Scientist: The target is a bacterial VapC family toxin from a type II toxin-antitoxin system, and the starting design is a 92-residue minibinder.

Target: MKKYLLDTNTIIYALNKGFKFPNNEYLVSIITEIELFSYSNLTKKDEESLELALSKFQSIELTSNIKEETIKTRRKSKIKLPDSIIVATAIVQNATLVTSDKQLINSQIVETISLEQL

Starting design: GESSFREFYRLLIEDFGEQIAQIADFVRGLEAGRKVHSFALYHYIRRARDMKRELRELDYPEDEEEAREARAIVARMMAELDRLERFLRRRQ

Here is the predicted structure of the unmutated complex.
Amino acid sequence: MKKYLLDTNTIIYALNKGFKFPNNEYLVSIITEIELFSYSNLTKKDEESLELALSKFQSIELTSNIKEETIKTRRKSKIKLPDSIIVATAIVQNATLVTSDKQLINSQIVETISLEQL
Amino acid sequence: GESSFREFYRLLIEDFGEQIAQIADFVRGLEAGRKVHSFALYHYIRRARDMKRELRELDYPEDEEEAREARAIVARMMAELDRLERFLRRRQ
């Protein structure tokens, strides 16, 4: 099975469209979890919905290897720190990044596909 | 030059244009009565605000005529993002 890392916008877009994920290994960065659970108006019910929505995905922590790869990514590009961690996570995990962000796609630092290409 | 202006247009169309279209599609769903997760609403409000900041930080072409045209495109994108954000905030 192939490994795919989903960025935050892709997860939200997929949920809104009722996207059915094919049977593959799906990863999310700890950055995505922080972003999703940090909305100031988030209720307890919202948190429960997010937990359920994310339950199918494996959360990847910011390991030393990902830190080192993030540093390399930032030295080569103008990618902002959160996105650099996303890209580095995908590289270290040998995952394809699922994204619609053209800056990340055009950087060619990691293999990318769109959600529609899954 | 021509290549600089073409790259700037690609950035606007391929990056910002497509992301704005995603927000607009979400708004159309809400207008049609689709039920959504509250965190999706919060996500797109934040996205619209972030994109407006990013648009304000763009480097324009050096040619004055090209820069004027680019600013007009950005102004239209900013107005659309303002409209979308206002709609989303009323649903909050």
């Amino acid at each position: 099975m192939k490994k795919y890392l989903l960025d935050t916008n892709t997860i939200i877009y997929a949920l809104n469209k009722g996207f059915k994920f094919p049977n593959n290994e799906y990863l999310v960065s700890i950055i995505t979890e922080i972003e999703l659970f940090s909305y100031s108006n988030l209720t307890k019910k919202d948190e429960e919905s997010l937990e359920l929505a994310l339950s199918k995905f494996q959360s990847i922590e910011l390991t030393s290897n990902i830190k080192e790869e993030t540093i390399k990514t930032r030295r080569k590009s103008k990618i902002k720190l959160p996105d650099s961690i996303i890209v580095a996570t995908a590289i270290v995990q040998n995952a394809t990044l699922v994204t619609s962000d053209k800056q990340l796609i055009n950087s060619q630092i990691v293999e990318t596909i769109s959600l529609e290409q899954l | 030059g021509e290549s600089s202006f073409r790259e700037f247009y690609r950035l606007l169309i391929e990056d910002f244009g497509e992301q704005i279209a995603q927000i607009a599609d979400f708004v159309r769903g809400l207008e049609a009565g689709r039920k959504v997760h509250s965190f999706a609403l919060y996500h797109y409000i934040r996205r619209a605000r972030d994109m407006k900041r990013e648009l304000r930080e763009l480097d324009y072409p050096e040619d004055e005529e090209e820069a004027r045209e680019a600013r007009a495109i950005v102004a239209r994108m900013m107005a659309e993002l303002d409209r979308l954000e206002r709609f989303l905030r009323r649903r909050q």

How does the binder sit?

Colleague: All the structures and binding changes here are computed predictions, not laboratory measurements. The binder's first helix forms salt bridges from E18 and D25 to target K102 and K17. On its second helix, F39 rests against a largely hydrophobic target patch of I12, L15, Y39, S49 and L50, with binder Y42, H43, Y44 and R46 making contact nearby. Each mutant is built on, and compared with, the best design so far, the parent sequence.

Scientist: Is predicted binding preserved, improved or reduced following D25L and Y44L?

Colleague: Greatly reduced. In the parent sequence, D25 pairs with target K17 and Y44 lies against target I12. The mutant has no reliable pose, so its contacts can't be read. Leucine offers neither the charge nor the ring, and either loss could matter.

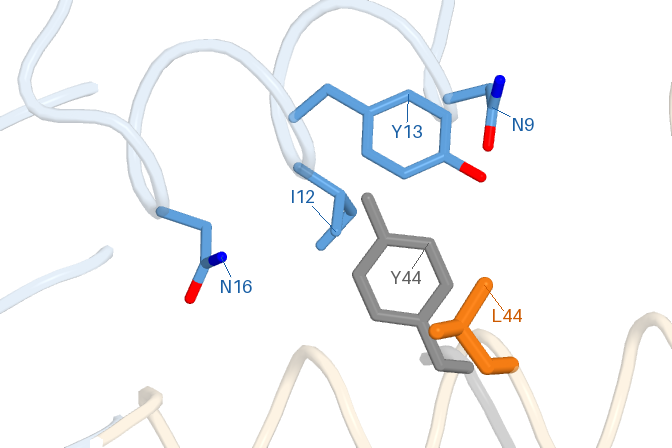
Y44L near target N9, I12, Y13 and N16, with the old side chain gray, the new one orange and target residues blue. Throughout, dashed lines are the polar contacts of just the one model drawn; the text follows the consensus of the predictions, so the two can differ.

Scientist: How would you classify D15L with F39Y: enhancing, neutral or detrimental?

Colleague: Detrimental to predicted affinity. L15 removes a negative charge near target D101 and shifts from target K102 to Q103, while binder E18 loses its salt bridge. The new tyrosine keeps target I12, S49 and L50 but leaves L15 and Y39. Its hydroxyl may suit that oily patch poorly.

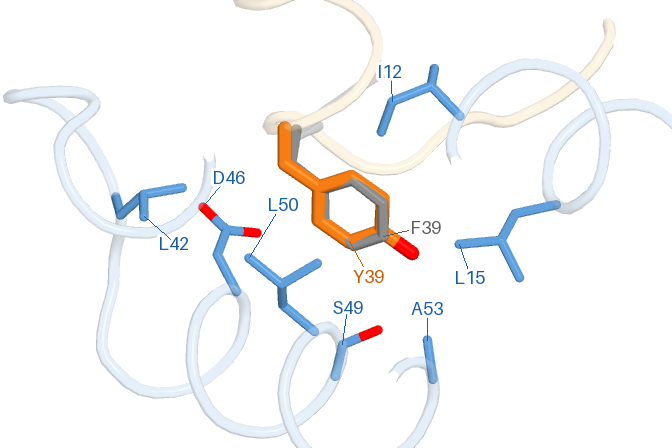
F39Y among target I12, L15, S49 and L50.

Scientist: Would A40N and R46A be worth keeping?

Colleague: No, predicted binding falls sharply, and no dependable pose emerges. A40 only grazed target I12 and N16, while R46 lay against target Y39. Asparagine might crowd the interface, or alanine might leave that ring uncovered.

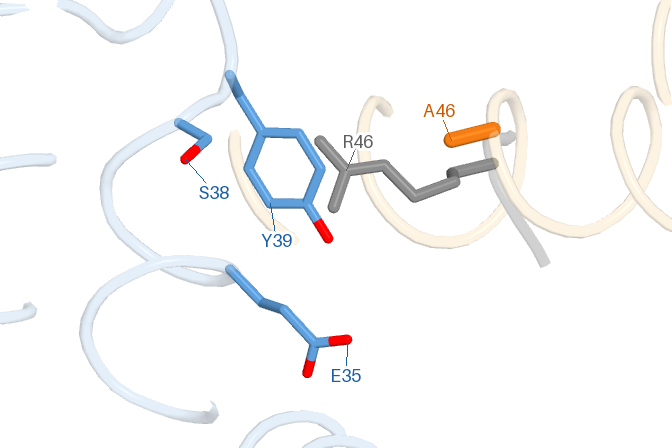
R46A beside target E35, S38 and Y39.

Scientist: What happens to binding with E14W and S38R?

Colleague: It is predicted to drop. Position 14 goes from no steady contact to brushing target N106, and R38 turns a faint touch on target D46 into a salt bridge. However, binder D15 loses its packing on target K102, and Q22 lets go of target N9 and Y13. Those first-helix losses may outweigh the new charge pair.

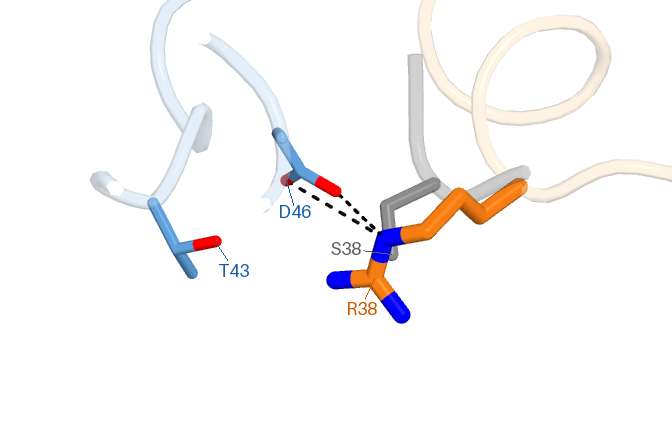
S38R near target T43 and D46.

Scientist: Where do F26Y and F39L fall, from enhancing to detrimental?

Colleague: Strongly detrimental in the prediction. F26 sat against target N16, and F39 covered the hydrophobic patch. Leucine may be too small to replace that ring, but with two changes and no trustworthy pose, that remains an inference.

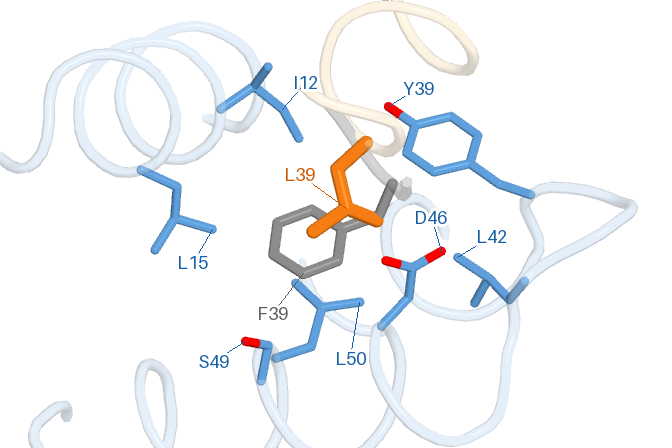
F39L at the target patch around I12, L15, Y39 and L50.

Scientist: If E18D and Q19F were adopted, would they help?

Colleague: Yes, predicted binding improves, and this becomes the parent sequence. The shorter D18 retains the salt bridge to target K102, and F19 just reaches target N9, where glutamine had no steady contact. On the second helix, Y42 gains a hydrogen bond to target D46 and E54 pairs with target K80. The benefit may come from the whole binder settling differently.

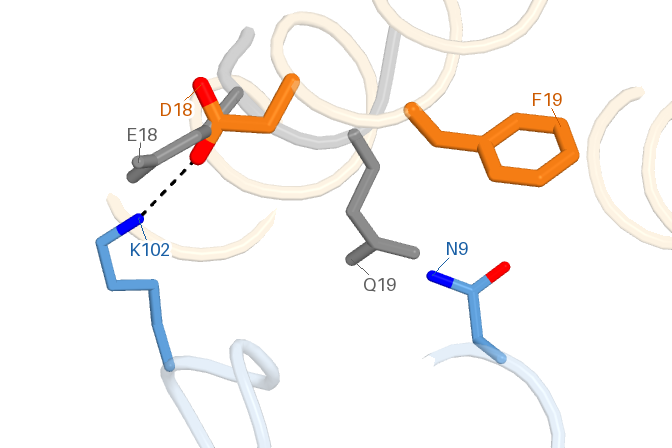
E18D and Q19F with target N9 and K102.

Scientist: Do F39I and I45Y preserve, improve or reduce binding?

Colleague: They reduce it, by prediction. I39 keeps target I12 and L50, trading L15 and S49 for Y39 and D46. Position 45 has no steady contact either way, and binder D15 loses its hold on target K102. A branched side chain may fit the patch less well than a flat ring.

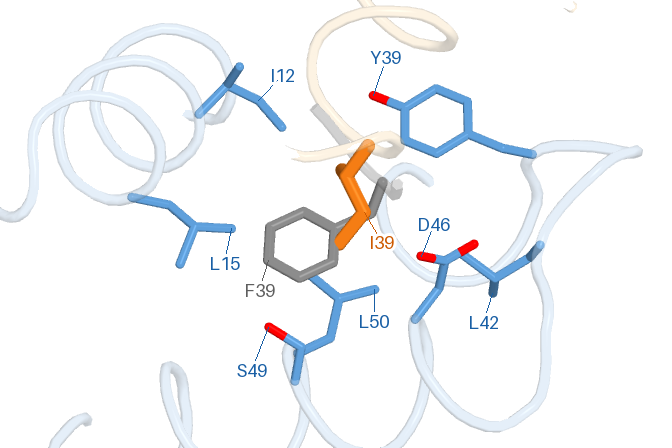
F39I among target I12, L15, Y39, D46, S49 and L50.

Scientist: How would you class D15T, Q22I and R47Q together?

Colleague: Enhancing, as modelled, so all three carry forward. D15 held target K102 but sat near the like charge of target D101, whereas neutral T15 packs against D101, as binder F19 now does. I22 gives up a hydrogen bond to target N9 but stays on Y13, and Q47 bonds to target N9 as arginine did. Relieved repulsion is plausible, though not sufficient alone, since the D15L mutant fared worse.

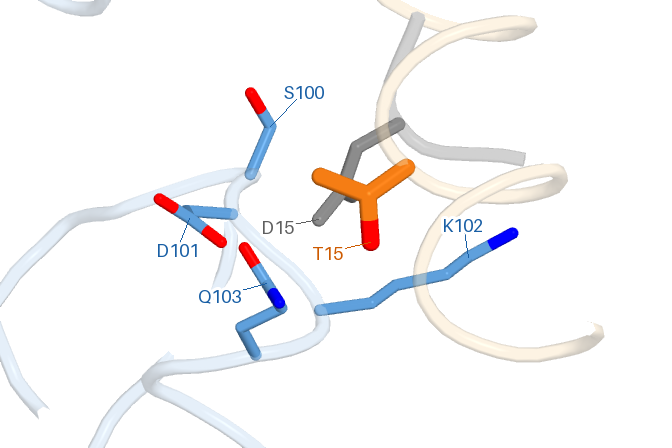
D15T beside target S100, D101, K102 and Q103.

Scientist: Are L11M and I22A worth adopting?

Colleague: No, predicted binding declines. L11 rested on target N106 and I22 on target Y13, and neither replacement holds a steady contact. Alanine is probably too short to reach the ring.

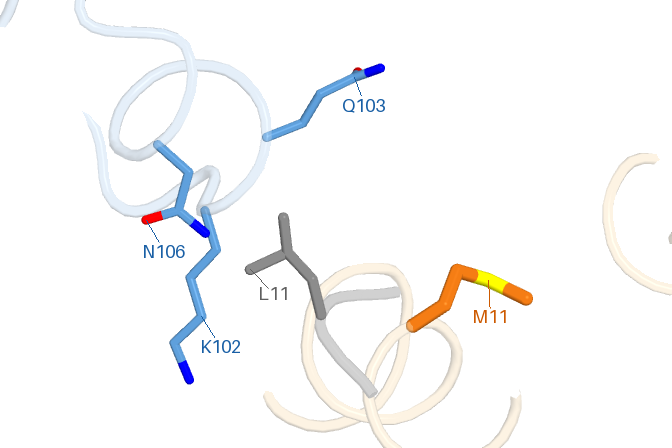
L11M near target K102, Q103 and N106.

Scientist: How does binding respond to F8R, S38H, Y42I and E54D?

Colleague: It is predicted to improve, giving a new parent sequence. H38 keeps serine's hydrogen bond to target D46 and adds packing. I42 sheds tyrosine's hydrogen bonds but still rests on target Y39, N41 and L42, while the backbone of binder F39 now bonds to D46. D54 turns what had become a faint contact with target K80 into a salt bridge, and R8 drops a slight touch on target Q103. A closer fit around D46 may help, but no single change can take the credit.

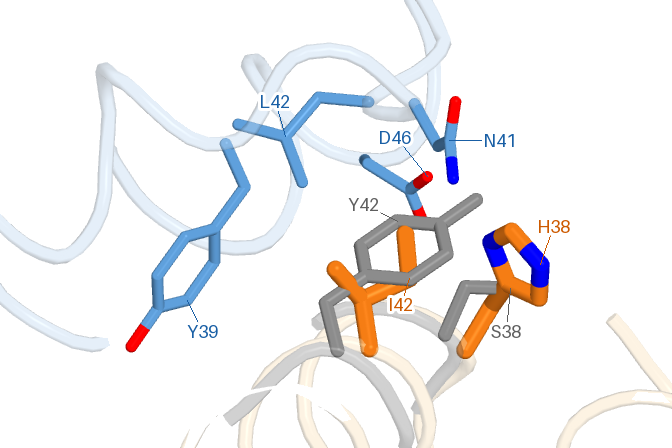
Y42I and S38H with target Y39, N41, L42 and D46.

Scientist: What is your classification of L11K, D18E, F26Y and Q92E?

Colleague: Detrimental, according to the prediction. K11 keeps target N106 but loses Q103, and E18 merely brushes target S100 and K102, without the salt bridge. Y26 stays on target N16, and E92 swaps packing on target N41 for a hydrogen bond. Glutamate did form the bridge in the starting design, so the preferred length seems to depend on its surroundings.

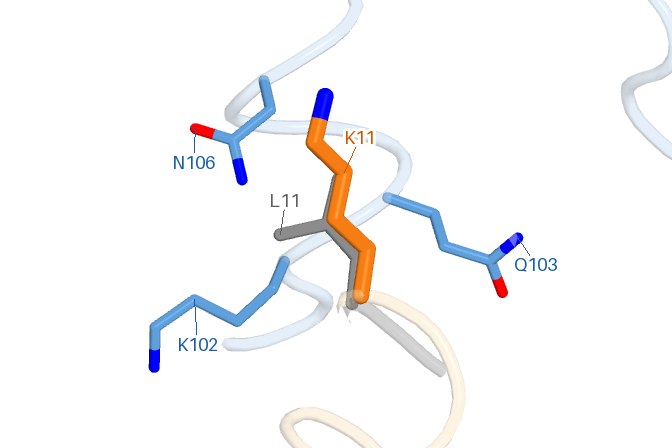
L11K near target K102, Q103 and N106.

Scientist: Would you keep E14S, D25S, H38Y and H43Q?

Colleague: No, predicted binding drops steeply and the binder sits differently. S14 loses a faint touch on target K102, and S25 loses the bridge to K17. Y38 leaves target D46 for Y39, N41 and L42. Q43 stays on target I12 but bonds to N16 instead of N9 and Y39. Several polar anchors go at once, which may explain the shift.

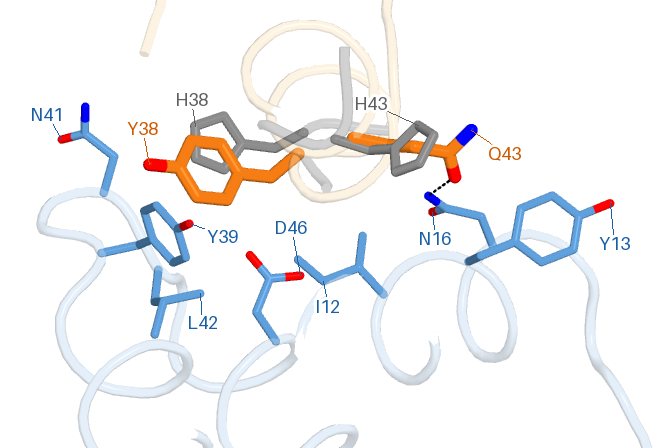
H43Q and H38Y near target I12, N16, Y39, N41, L42 and D46, with the old binder laid onto the new pose.

Scientist: Is binding preserved, improved or reduced with L12R, E14L and Y44E?

Colleague: Much reduced, as computed. Y44 packed on target I12 and hydrogen-bonded to N16, and glutamate scarcely reaches either. R12 exchanges a light touch on target Q103 for a position near the like charge of K80, and L14 no longer brushes target K102. Lost packing and repulsion could both contribute.

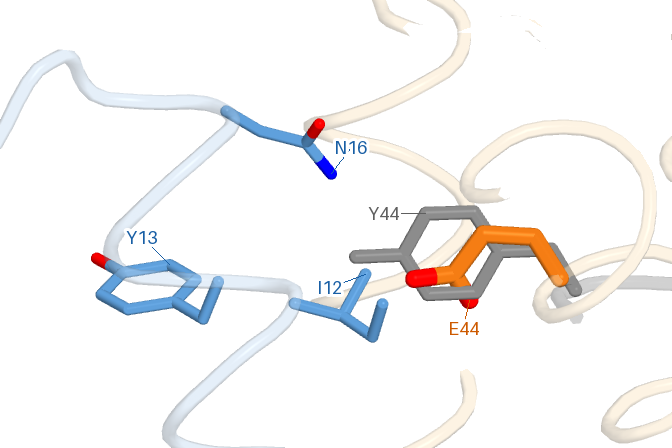
Y44E beside target I12, Y13 and N16.

Scientist: Are H38Y, I42M, H43F and Q47N enhancing, neutral or detrimental?

Colleague: Predicted to be highly detrimental. Y38 touches target D46 without histidine's hydrogen bond, and M42 keeps target Y39 but loses N41 and L42. F43 packs broadly, yet its side chain cannot bond to target N9 or Y39 as histidine's did. N47 strengthens a faint contact with target N9 into a hydrogen bond, but binder F39 loses target D46 and S49. The second helix seems less well seated.

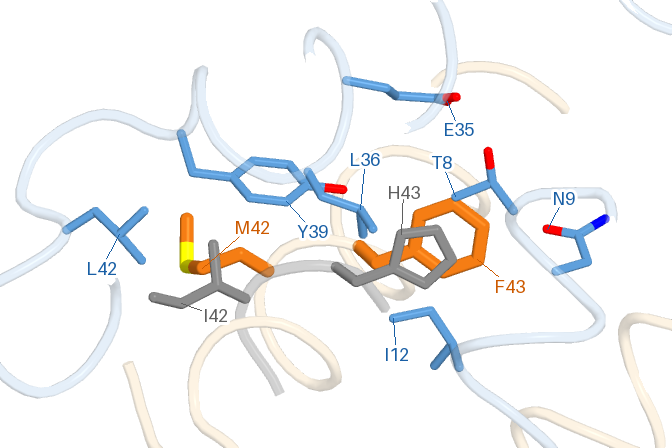
H43F and I42M near target T8, N9, I12, Y39 and L42.

Scientist: Would adopting E14M, F26W and F39Y pay off?

Colleague: No, predicted binding is far weaker. M14 packs more fully on target K102, W26 stays on target N16, and binder Y39 keeps phenylalanine's contacts, so these sites explain little. Elsewhere, binder D25 loses its bridge to target K17 and Y44 its bond to N16, perhaps because the bulky tryptophan disturbs that area.

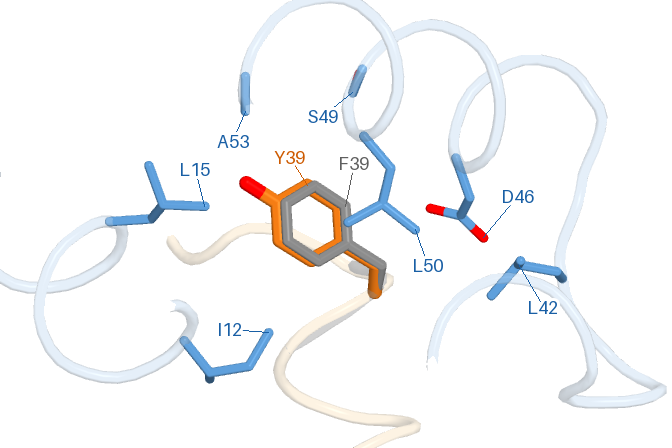
F39Y among target I12, L15, D46, S49 and L50.

Scientist: What do L12I and Y44D do to binding?

Colleague: They cut it severely in the prediction. Position 12 skims target Q103 before and after, while D44 loses tyrosine's packing on target I12 and its bond to N16. That points to position 44, where a short, charged side chain is a poor substitute for a ring.

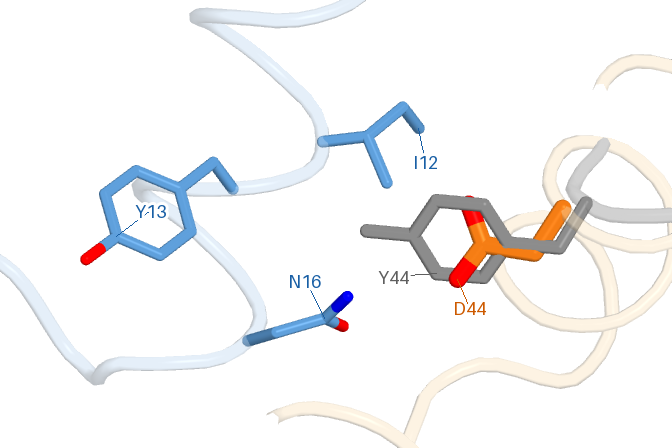
Y44D beside target I12, Y13 and N16.

Scientist: How do you rate L12M, E14Q and H43Y?

Colleague: Neutral for predicted affinity, so the parent sequence stays. M12 and Q14 graze target Q103 and K102 as their predecessors did. Y43 packs on target T8, N9, I12 and Y39 and bonds to the backbone of N9. Like histidine, it combines a ring with a polar group, which may be why it is tolerated.

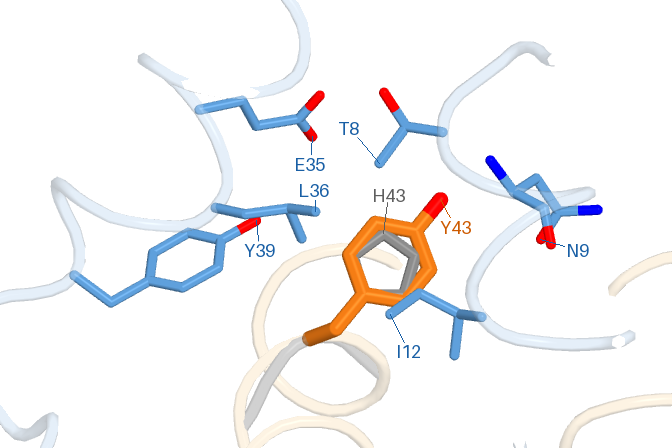
H43Y among target T8, N9, I12 and Y39.

Scientist: Would H43V and Y44M be worth keeping?

Colleague: No, predicted binding falls a long way, leaving no credible pose. Both original rings packed on target I12, with H43 bonding to target N9 and Y39, and Y44 to N16. Valine and methionine probably cannot replace that combination.

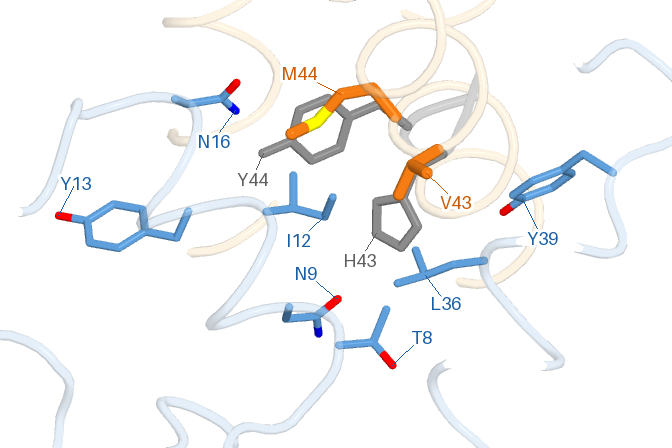
H43V and Y44M near target N9, I12, N16 and Y39.

Scientist: Which design comes out best overall?

Colleague: The one carrying F8R, D15T, E18D, Q19F, Q22I, S38H, Y42I, R47Q and E54D. It is predicted to bind far better than the start, with a confidently modelled interface.

Final design: GESSFRERYRLLIETFGDFIAIIADFVRGLEAGRKVHHFALIHYIRQARDMKRDLRELDYPEDEEEAREARAIVARMMAELDRLERFLRRRQ

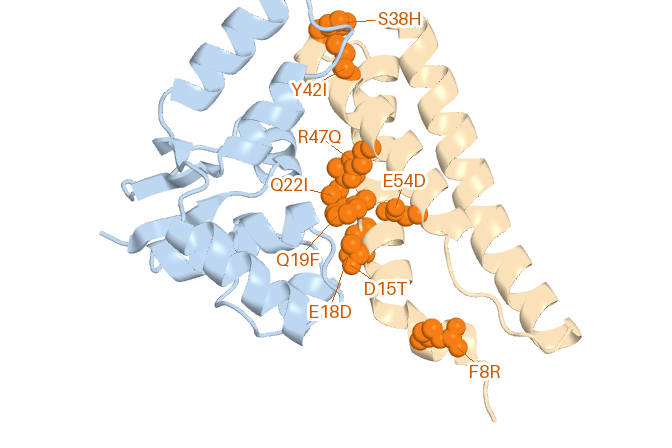
The whole final complex, with the target pale blue, the binder pale orange and side chains that differ from the start as orange spheres.

Scientist: So what does this target want from a binder?

Colleague: The changes came in groups, so individual preferences are inferences. At the core, the predictions favor phenylalanine at binder position 39 against target I12, L15 and L50, histidine or tyrosine at 43 beside target N9, and tyrosine at 44 for target I12 and N16. Alongside them, they favor binder H38 bonding to target D46, I42 against target L42, and R46 against target Y39.

Around that core, they favor aspartates at binder 18, 25 and 54, facing target K102, K17 and K80, and a neutral threonine at 15 beside target D101. Binder L11, I22 and F26 supply packing on target N106, Y13 and N16. They disfavor replacing the rings at 39, 43 or 44 with nonaromatic side chains, adding a hydroxyl at 39 or bulk at 26, and giving up the salt bridges or the hydrogen bonds to target D46.